Q: The site on UPF0102 protein CEN88_357, a bacterial target, mixes hydrophobic side chains with amides and charges across strands, a helix and loops. How can a nanobody cover the greasy parts without stranding polar groups away from water?

The target sequence is: MGDARKILGFRGEKRAVQFLVRKNYQILDQNLRLKFGEIDILAADGDDIVIVEVKTKTGDEMGNPLEQIDKKKRKKLLLLAREIYRLYPDRNIRIDAIGIEDNKIDHIKNAVGFE

The starting nanobody is: QVQLVESGGGLVQPRGSLRLSCAASGFTVSRAAMSWYRQAPGKEREMVSTIIRIDGSANYSDSVKGRFTISRDNAKNTVYLHMNSLKPEDTAVYYCNALGPRGNPWGQGTQVTVSS

A model of the two together, with the target as the first chain:
Amino acid sequence: MGDARKILGFRGEKRAVQFLVRKNYQILDQNLRLKFGEIDILAADGDDIVIVEVKTKTGDEMGNPLEQIDKKKRKKLLLLAREIYRLYPDRNIRIDAIGIEDNKIDHIKNAVGFE
Amino acid sequence: QVQLVESGGGLVQPRGSLRLSCAASGFTVSRAAMSWYRQAPGKEREMVSTIIRIDGSANYSDSVKGRFTISRDNAKNTVYLHMNSLKPEDTAVYYCNALGPRGNPWGQGTQVTVSS
């Protein structure tokens, strides 16, 4: 059970990286551990530094992967964005979500706002 | 003074191999995402490969996957692009790029020409 979820998450993150590379994003880090948590993918989209949260939908889960970013996780992502801003103060920081279903990838830009 | 200097380009026959080098100064390559881009005449610059700073994992564009390998030599502060099975479509100016806390420098580029 736990091993299957880890493998699904790992394969989901690899698919998200490949998706972003095809869109000409530059991958800066993966599984980046910071003070307030871990960033799944850190990327650049032109002048934007992008924190990417990856959510993988299993066969048991229903609904939009974006619906899995609850209020607690949104707050954590905003804390992580502050840490990234300290590293890249001259760049715009954006938080995106990538939802991965069996054979589909949804990419939502600015999935978490700073206001 | 952050600087990237590419070398190793040249004229090569199809199916041949080349190794490009990108020597960095003013920062440590292991503390930045290091990338190779290329630009063919009349085309937009495209990403070829990136090596990330954390564990040295590499990512490749679909057009070069399986043929090119990016690597990093921290002792020499240098990034390489090993290009194998070269095709005329690989003809381009190849640029080294870094993106990290010290900025986003580009090299001046090195020409790779794959002849028929």

A: Initially, binder Ala33, Ile52 and Leu99 surround target Leu28, while binder Ser35 and Asn97 hydrogen-bond to target Gln26. Binder Arg53 and Asp62 form salt bridges with target Asp29 and Arg22, respectively. All structures and binding effects here are computed, not measured. Numbering runs sequentially along each chain, without an antibody scheme. Each variant is built on and compared with the incumbent, the best design so far.

Q: Evaluate N59G: better binder, worse binder, or equivalent?

A: Worse, by prediction. Binder Asn59, in CDR2, rests against Val21 on the target helix. Glycine removes that side chain and loosens the backbone. Either could matter, but the variant cannot be placed reliably on the target.

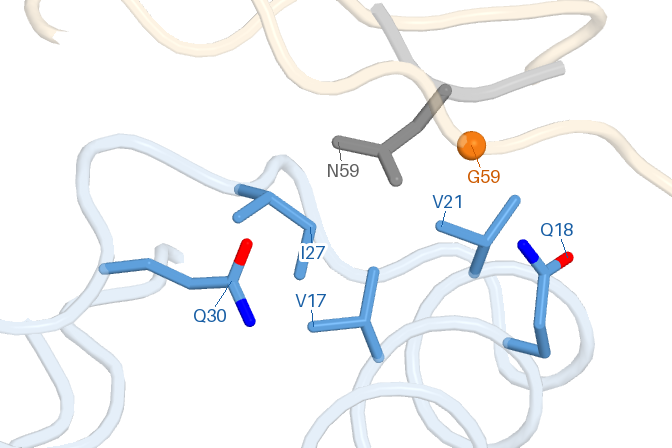
N59G is shown with the old side chain gray, the new residue orange, and target Val17, Gln18, Val21, Ile27 and Gln30 blue. In every panel, a dashed line is a polar contact in that particular model; only those that persist from model to model count as bonds in the text.

Q: If T50Q/N104D were the only difference from the incumbent, would binding remain the same?

A: No, it is predicted to decrease. Binder Thr50 in CDR2 grazes target Gln26 and Ile27, and binder Asn104 in CDR3 just reaches target Arg91. With no trustworthy model of the complex, neither the longer side chain nor the new charge can be singled out.

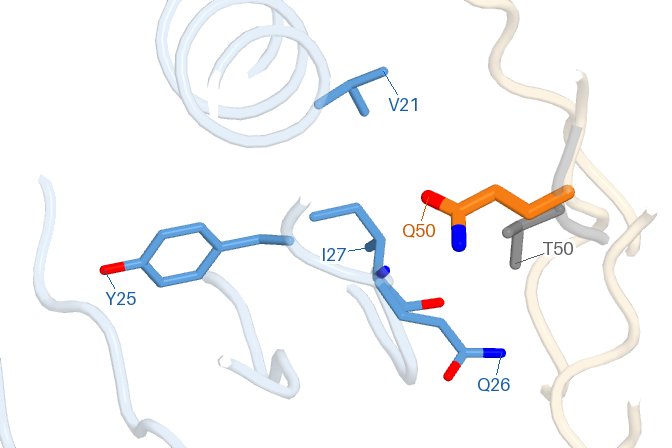
T50Q is shown beside target Val21, Tyr25, Gln26 and Ile27.

Q: Does S57I make the binder stick better?

A: Yes, predicted binding improves, and the edit is kept. In CDR2, serine only brushes target Gln30, whereas isoleucine settles against it, probably because it offers more surface. Binder Arg53 also gains a main-chain hydrogen bond with the backbone of target Leu28.

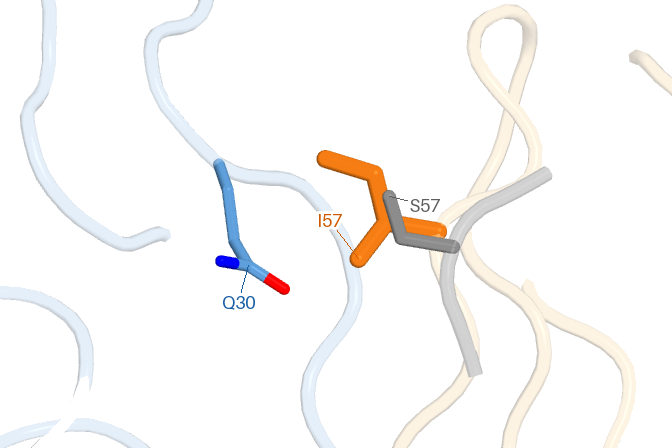
S57I is shown beside target Gln30.

Q: State whether T50S/R53Y is favourable or unfavourable for binding.

A: Strongly unfavourable in the prediction. Binder Arg53, in CDR2, bonds to the backbone of target Leu28 and pairs with target Asp29. Tyrosine cannot supply that charge, while serine trims a methyl from binder Thr50. The variant has no dependable pose, so the cause stays open.

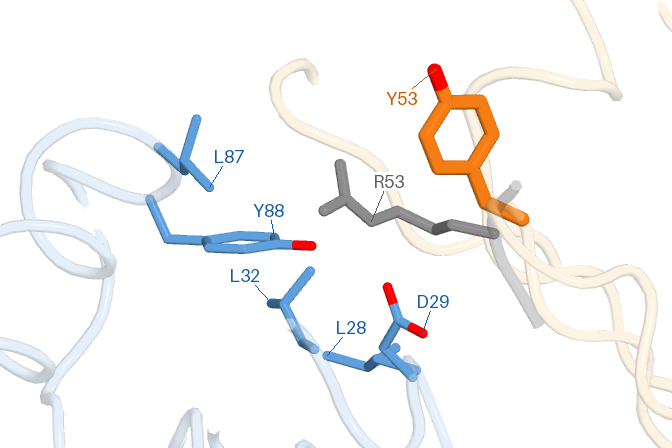
R53Y is shown with target Leu28, Asp29, Leu32, Leu87 and Tyr88.

Q: Is I54R/L99F better, worse, or equivalent?

A: Better, as modelled, and both edits carry forward. Binder Ile54 in CDR2 has no stable contact in the incumbent, but arginine forms a salt bridge with target Asp29 and lies against Leu32. In CDR3, Phe99 retains leucine's contacts with target Gln26, Leu28 and Tyr88 and extends to Ala44, Asp47, Ile49 and Arg91.

Binder Pro101 now meets target Tyr88, and binder Asn104 bonds to target Asp47, although binder Arg53 loses its backbone bond and its packing against target Asp29. Charge pairing and broader coverage by the ring may both contribute.

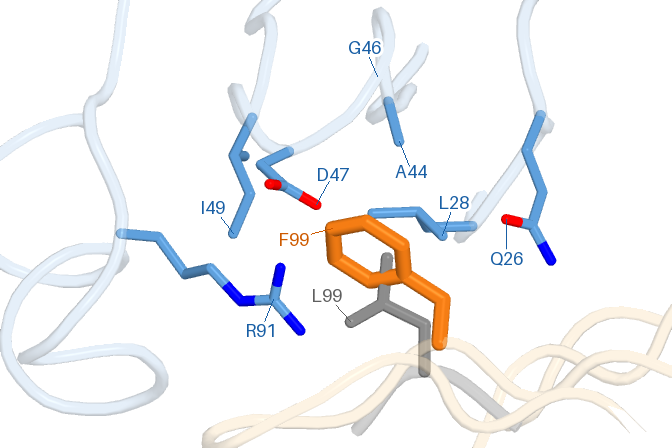
L99F is shown among target Gln26, Leu28, Ala44, Asp47, Ile49 and Arg91.

Q: With R54K/F99Y as the only difference, would binding remain the same?

A: Yes, predicted binding is about the same, so the incumbent stays. Binder Lys54 loses arginine's contacts and sits near the like charge of target Arg33. Binder Tyr99 keeps most of the ring's packing and hydrogen-bonds to target Arg91, while bonds to target Asn24 and Asp47 disappear elsewhere. Gains and losses may cancel.

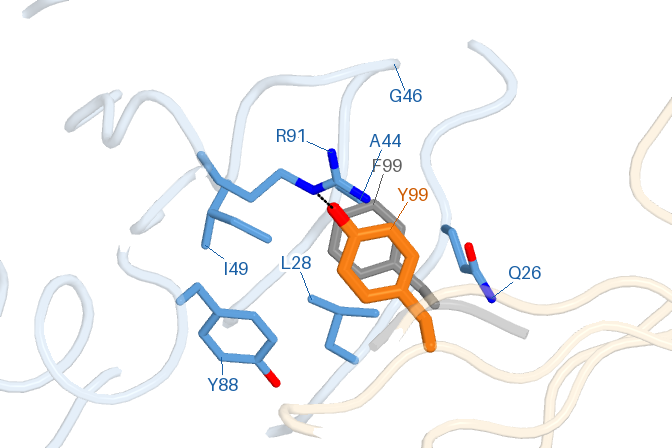
F99Y is shown among target Gln26, Leu28, Ala44, Ile49, Tyr88 and Arg91.

Q: Does S35G/N97L tighten the binder's hold?

A: No, computed binding is far worse. Binder Ser35 in CDR1 and Asn97 in CDR3 both hydrogen-bond to target Gln26, and neither replacement has a side chain that can. Binder Tyr37 picks up a bond to that amide, apparently without making up the loss.

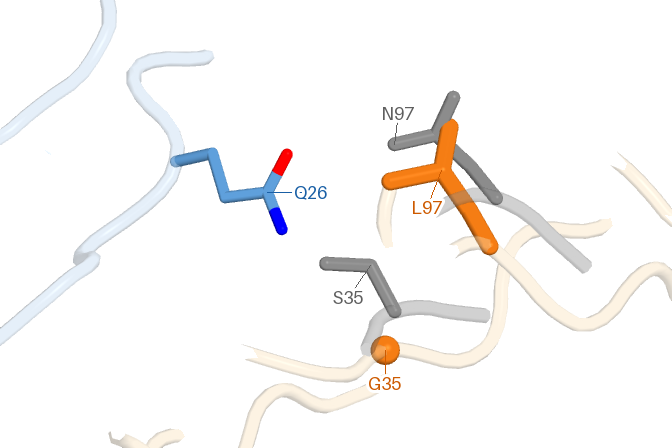
S35G/N97L is shown around target Gln26.

Q: Is P101F/R102Q favourable or unfavourable?

A: Unfavourable, by prediction. In CDR3, Pro101 rests on target Tyr88 and binder Arg102 forms a salt bridge with target Asp90. Neither replacement holds a lasting contact. Losing proline's rigidity might also reshape the loop.

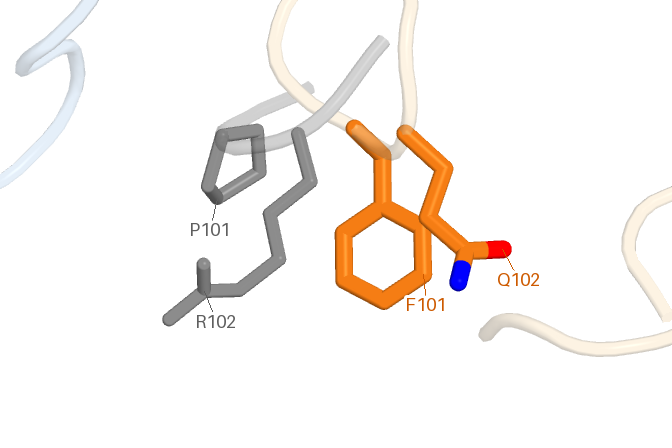
P101F/R102Q is shown with the old binder laid onto the new pose and no target residue near enough to draw.

Q: Evaluate S35E/N97R: better, worse, or equivalent?

A: Far worse in the prediction. Small, neutral partners of target Gln26 become longer, charged ones. Crowding or buried charge is a plausible cost, though the modelled complex is too uncertain to show either.

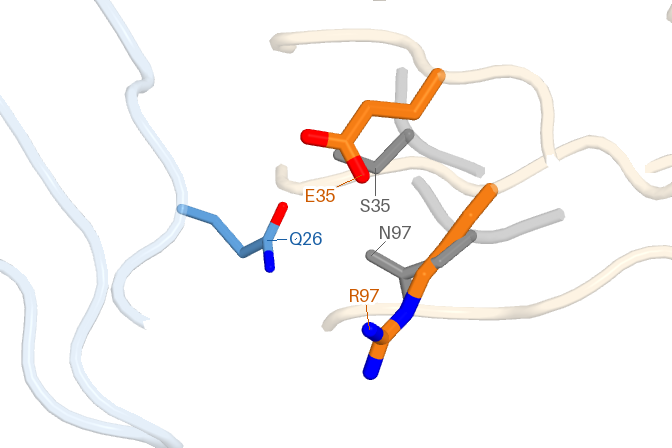
S35E/N97R is shown around target Gln26.

Q: If I52L were the only change, would binding hold steady?

A: No, it is expected to fall sharply. Binder Ile52 in CDR2 lies across target Ile27, Leu28 and Asp29. Leucine keeps these and adds target Gln30, while binder Pro101 loses target Tyr88. The contacts do not readily explain so large a drop.

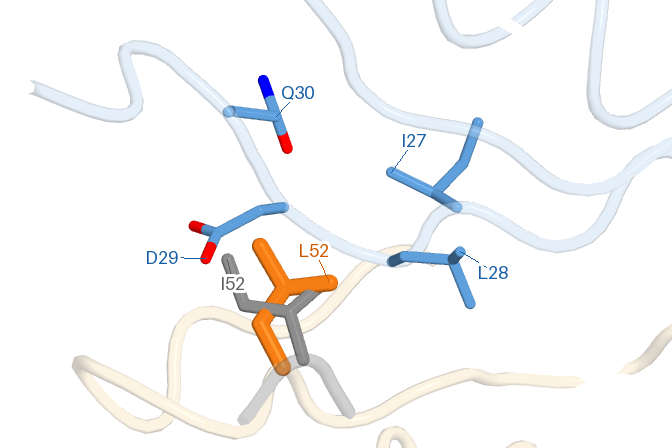
I52L is shown against target Ile27, Leu28, Asp29 and Gln30.

Q: Does I52T make the binder stick better?

A: Yes, predicted binding improves greatly, and this becomes the incumbent. Threonine touches the same residues as isoleucine, but binder Thr50 now packs against target Ile27, and framework Met47 against target Tyr25 and Gln26. Threonine keeps the beta branch that leucine lacks and is smaller than either, which may let its neighbours settle closer.

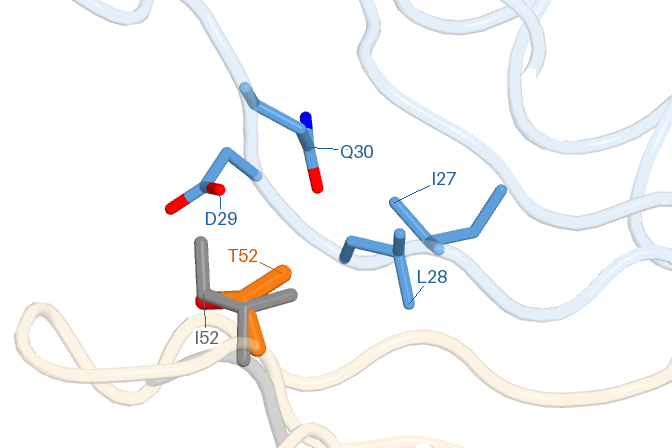
I52T is shown against target Ile27, Leu28, Asp29 and Gln30.

Q: State whether R102Q alone is favourable or unfavourable.

A: Neither; it looks neutral in the prediction and is not kept. In this incumbent binder Arg102 has no persistent partner, nor does glutamine, though binder Gly103 loses a backbone bond to target Arg91. That points toward P101F in the earlier pair, but only tentatively, since Arg102 has a salt bridge in that background.

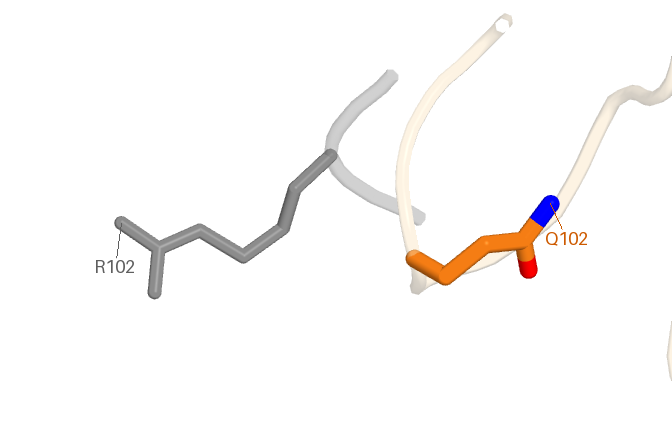
R102Q is shown with the old binder laid onto the new pose and no target residue within drawing range.

Q: Is R53I/N97K a better binder, a worse one, or equivalent?

A: Better, as computed, and both edits are kept. Binder Ile53 gives up the salt bridge to target Asp29 and packs against target Leu28, retaining the backbone bond that arginine again makes in the incumbent. Binder Lys97 loses asparagine's hydrogen bond and only skims target Gln26 and Asp47.

Meanwhile, binder Tyr37 packs against target Gln26, and binder Tyr37 and Thr50 bond to the target backbone at Asn24 and Ile27, respectively. Better overall seating may outweigh the losses, but neither edit can take sole credit.

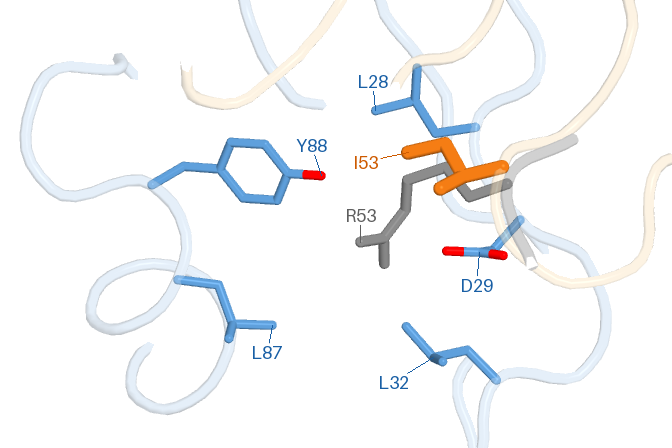
R53I is shown with target Leu28, Asp29, Leu32, Leu87 and Tyr88.

Q: Would binding remain the same with S35R/P101G?

A: No, a large decrease is predicted, with no reliable pose. Binder Ser35 fits against target Gln26 and bonds to it, so arginine may be too bulky there. Glycine also removes the proline ring that meets target Tyr88.

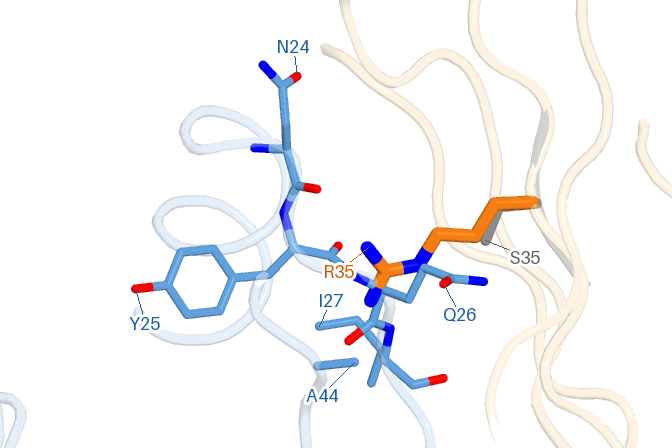
S35R is shown with the variant laid onto the earlier design's pose, near target Asn24, Tyr25, Gln26, Ile27 and Ala44.

Q: Does R54L/K97S improve the binder's grip?

A: No, modelled binding is much worse. Binder Leu54 keeps a backbone bond to target Asp29 but loses the salt bridge and the contact with target Leu32. Binder Ser97 hardly reaches target Gln26, and binder Tyr37 loses its packing there and its bond to target Asn24. Either edit could contribute.

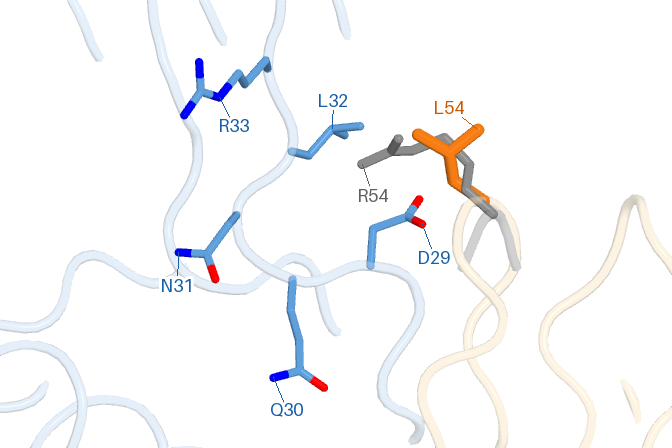
R54L is shown with target Asp29, Gln30, Asn31, Leu32 and Arg33.

Q: Is R54V favourable or unfavourable?

A: Unfavourable, by prediction. Valine keeps the backbone bond and rests against target Asp29, but neither pairs with its charge nor reaches target Leu32. This single edit suggests that arginine's charge, length or both are useful here.

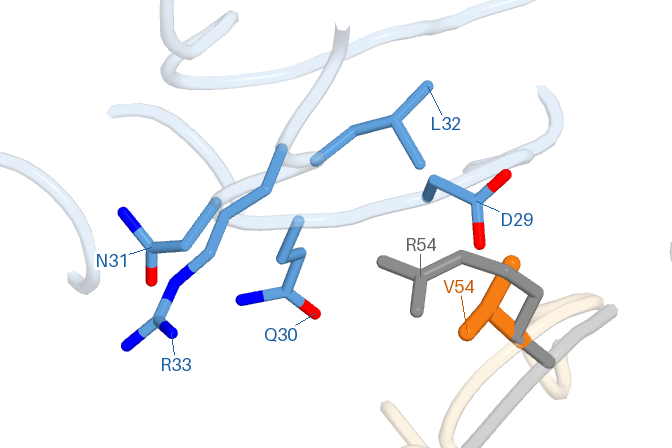
R54V is shown with target Asp29, Gln30, Asn31, Leu32 and Arg33.

Q: Evaluate A33V/I53T: better, worse, or equivalent?

A: Far worse, as predicted. In CDR1, Val33 touches target Leu28 as alanine does, but binder Thr53 loses both the packing and the backbone bond there. Binder Thr50 also loses its bond to target Ile27, and binder Met47 and Thr52 lose some packing. Extra bulk at 33 or less hydrophobic surface at 53 may unseat this stretch.

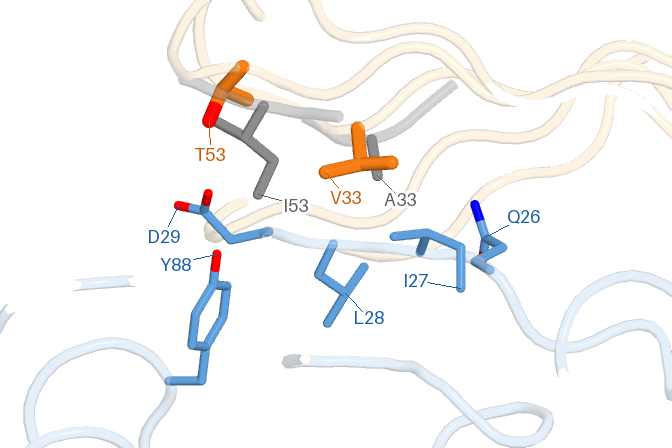
A33V/I53T is shown with target Gln26, Ile27, Leu28, Asp29 and Tyr88.

Q: Which design is best overall?

A: The one carrying I52T/R53I/I54R/S57I/N97K/L99F. It is predicted to bind far better than the start, with a confidently modelled interface.

Its sequence is: QVQLVESGGGLVQPRGSLRLSCAASGFTVSRAAMSWYRQAPGKEREMVSTITIRDGIANYSDSVKGRFTISRDNAKNTVYLHMNSLKPEDTAVYYCKAFGPRGNPWGQGTQVTVSS

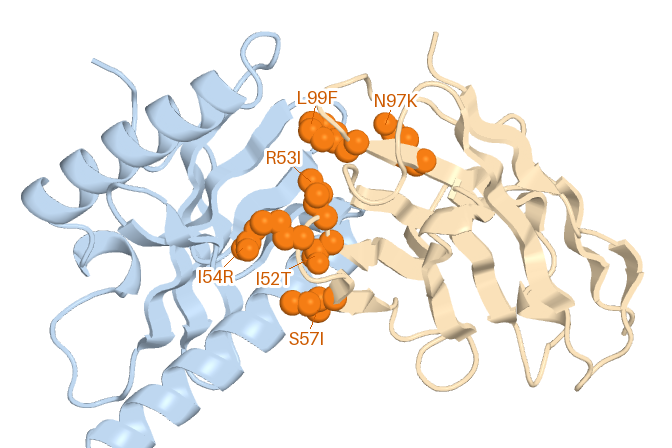
The whole final complex is shown with the target pale blue, the binder pale orange, and side chains that differ from the start as orange spheres.

Q: What does this target want from a binder?

A: The predictions favour a close fit along target Gln26 to Gln30. In the binder's CDR2, single edits support a small threonine at 52, isoleucine at 57 against target Gln30, arginine at 54 for target Asp29 and Leu32, and asparagine over glycine at 59.

Paired edits give less direct support for covering target Leu28 with binder Ala33, Ile53 and an aromatic ring at 99, while preserving the backbone bond from 53. They also favour a small, polar binder Ser35 facing target Gln26, and binder Pro101 against target Tyr88. Binder position 97 can do without its hydrogen bond, and 102 appears tolerant of glutamine.

The predictions argue against leucine at binder position 52, aliphatic replacements for Arg54 and, with less certainty, glycine or long charged side chains at 35 and tyrosine or threonine at 53.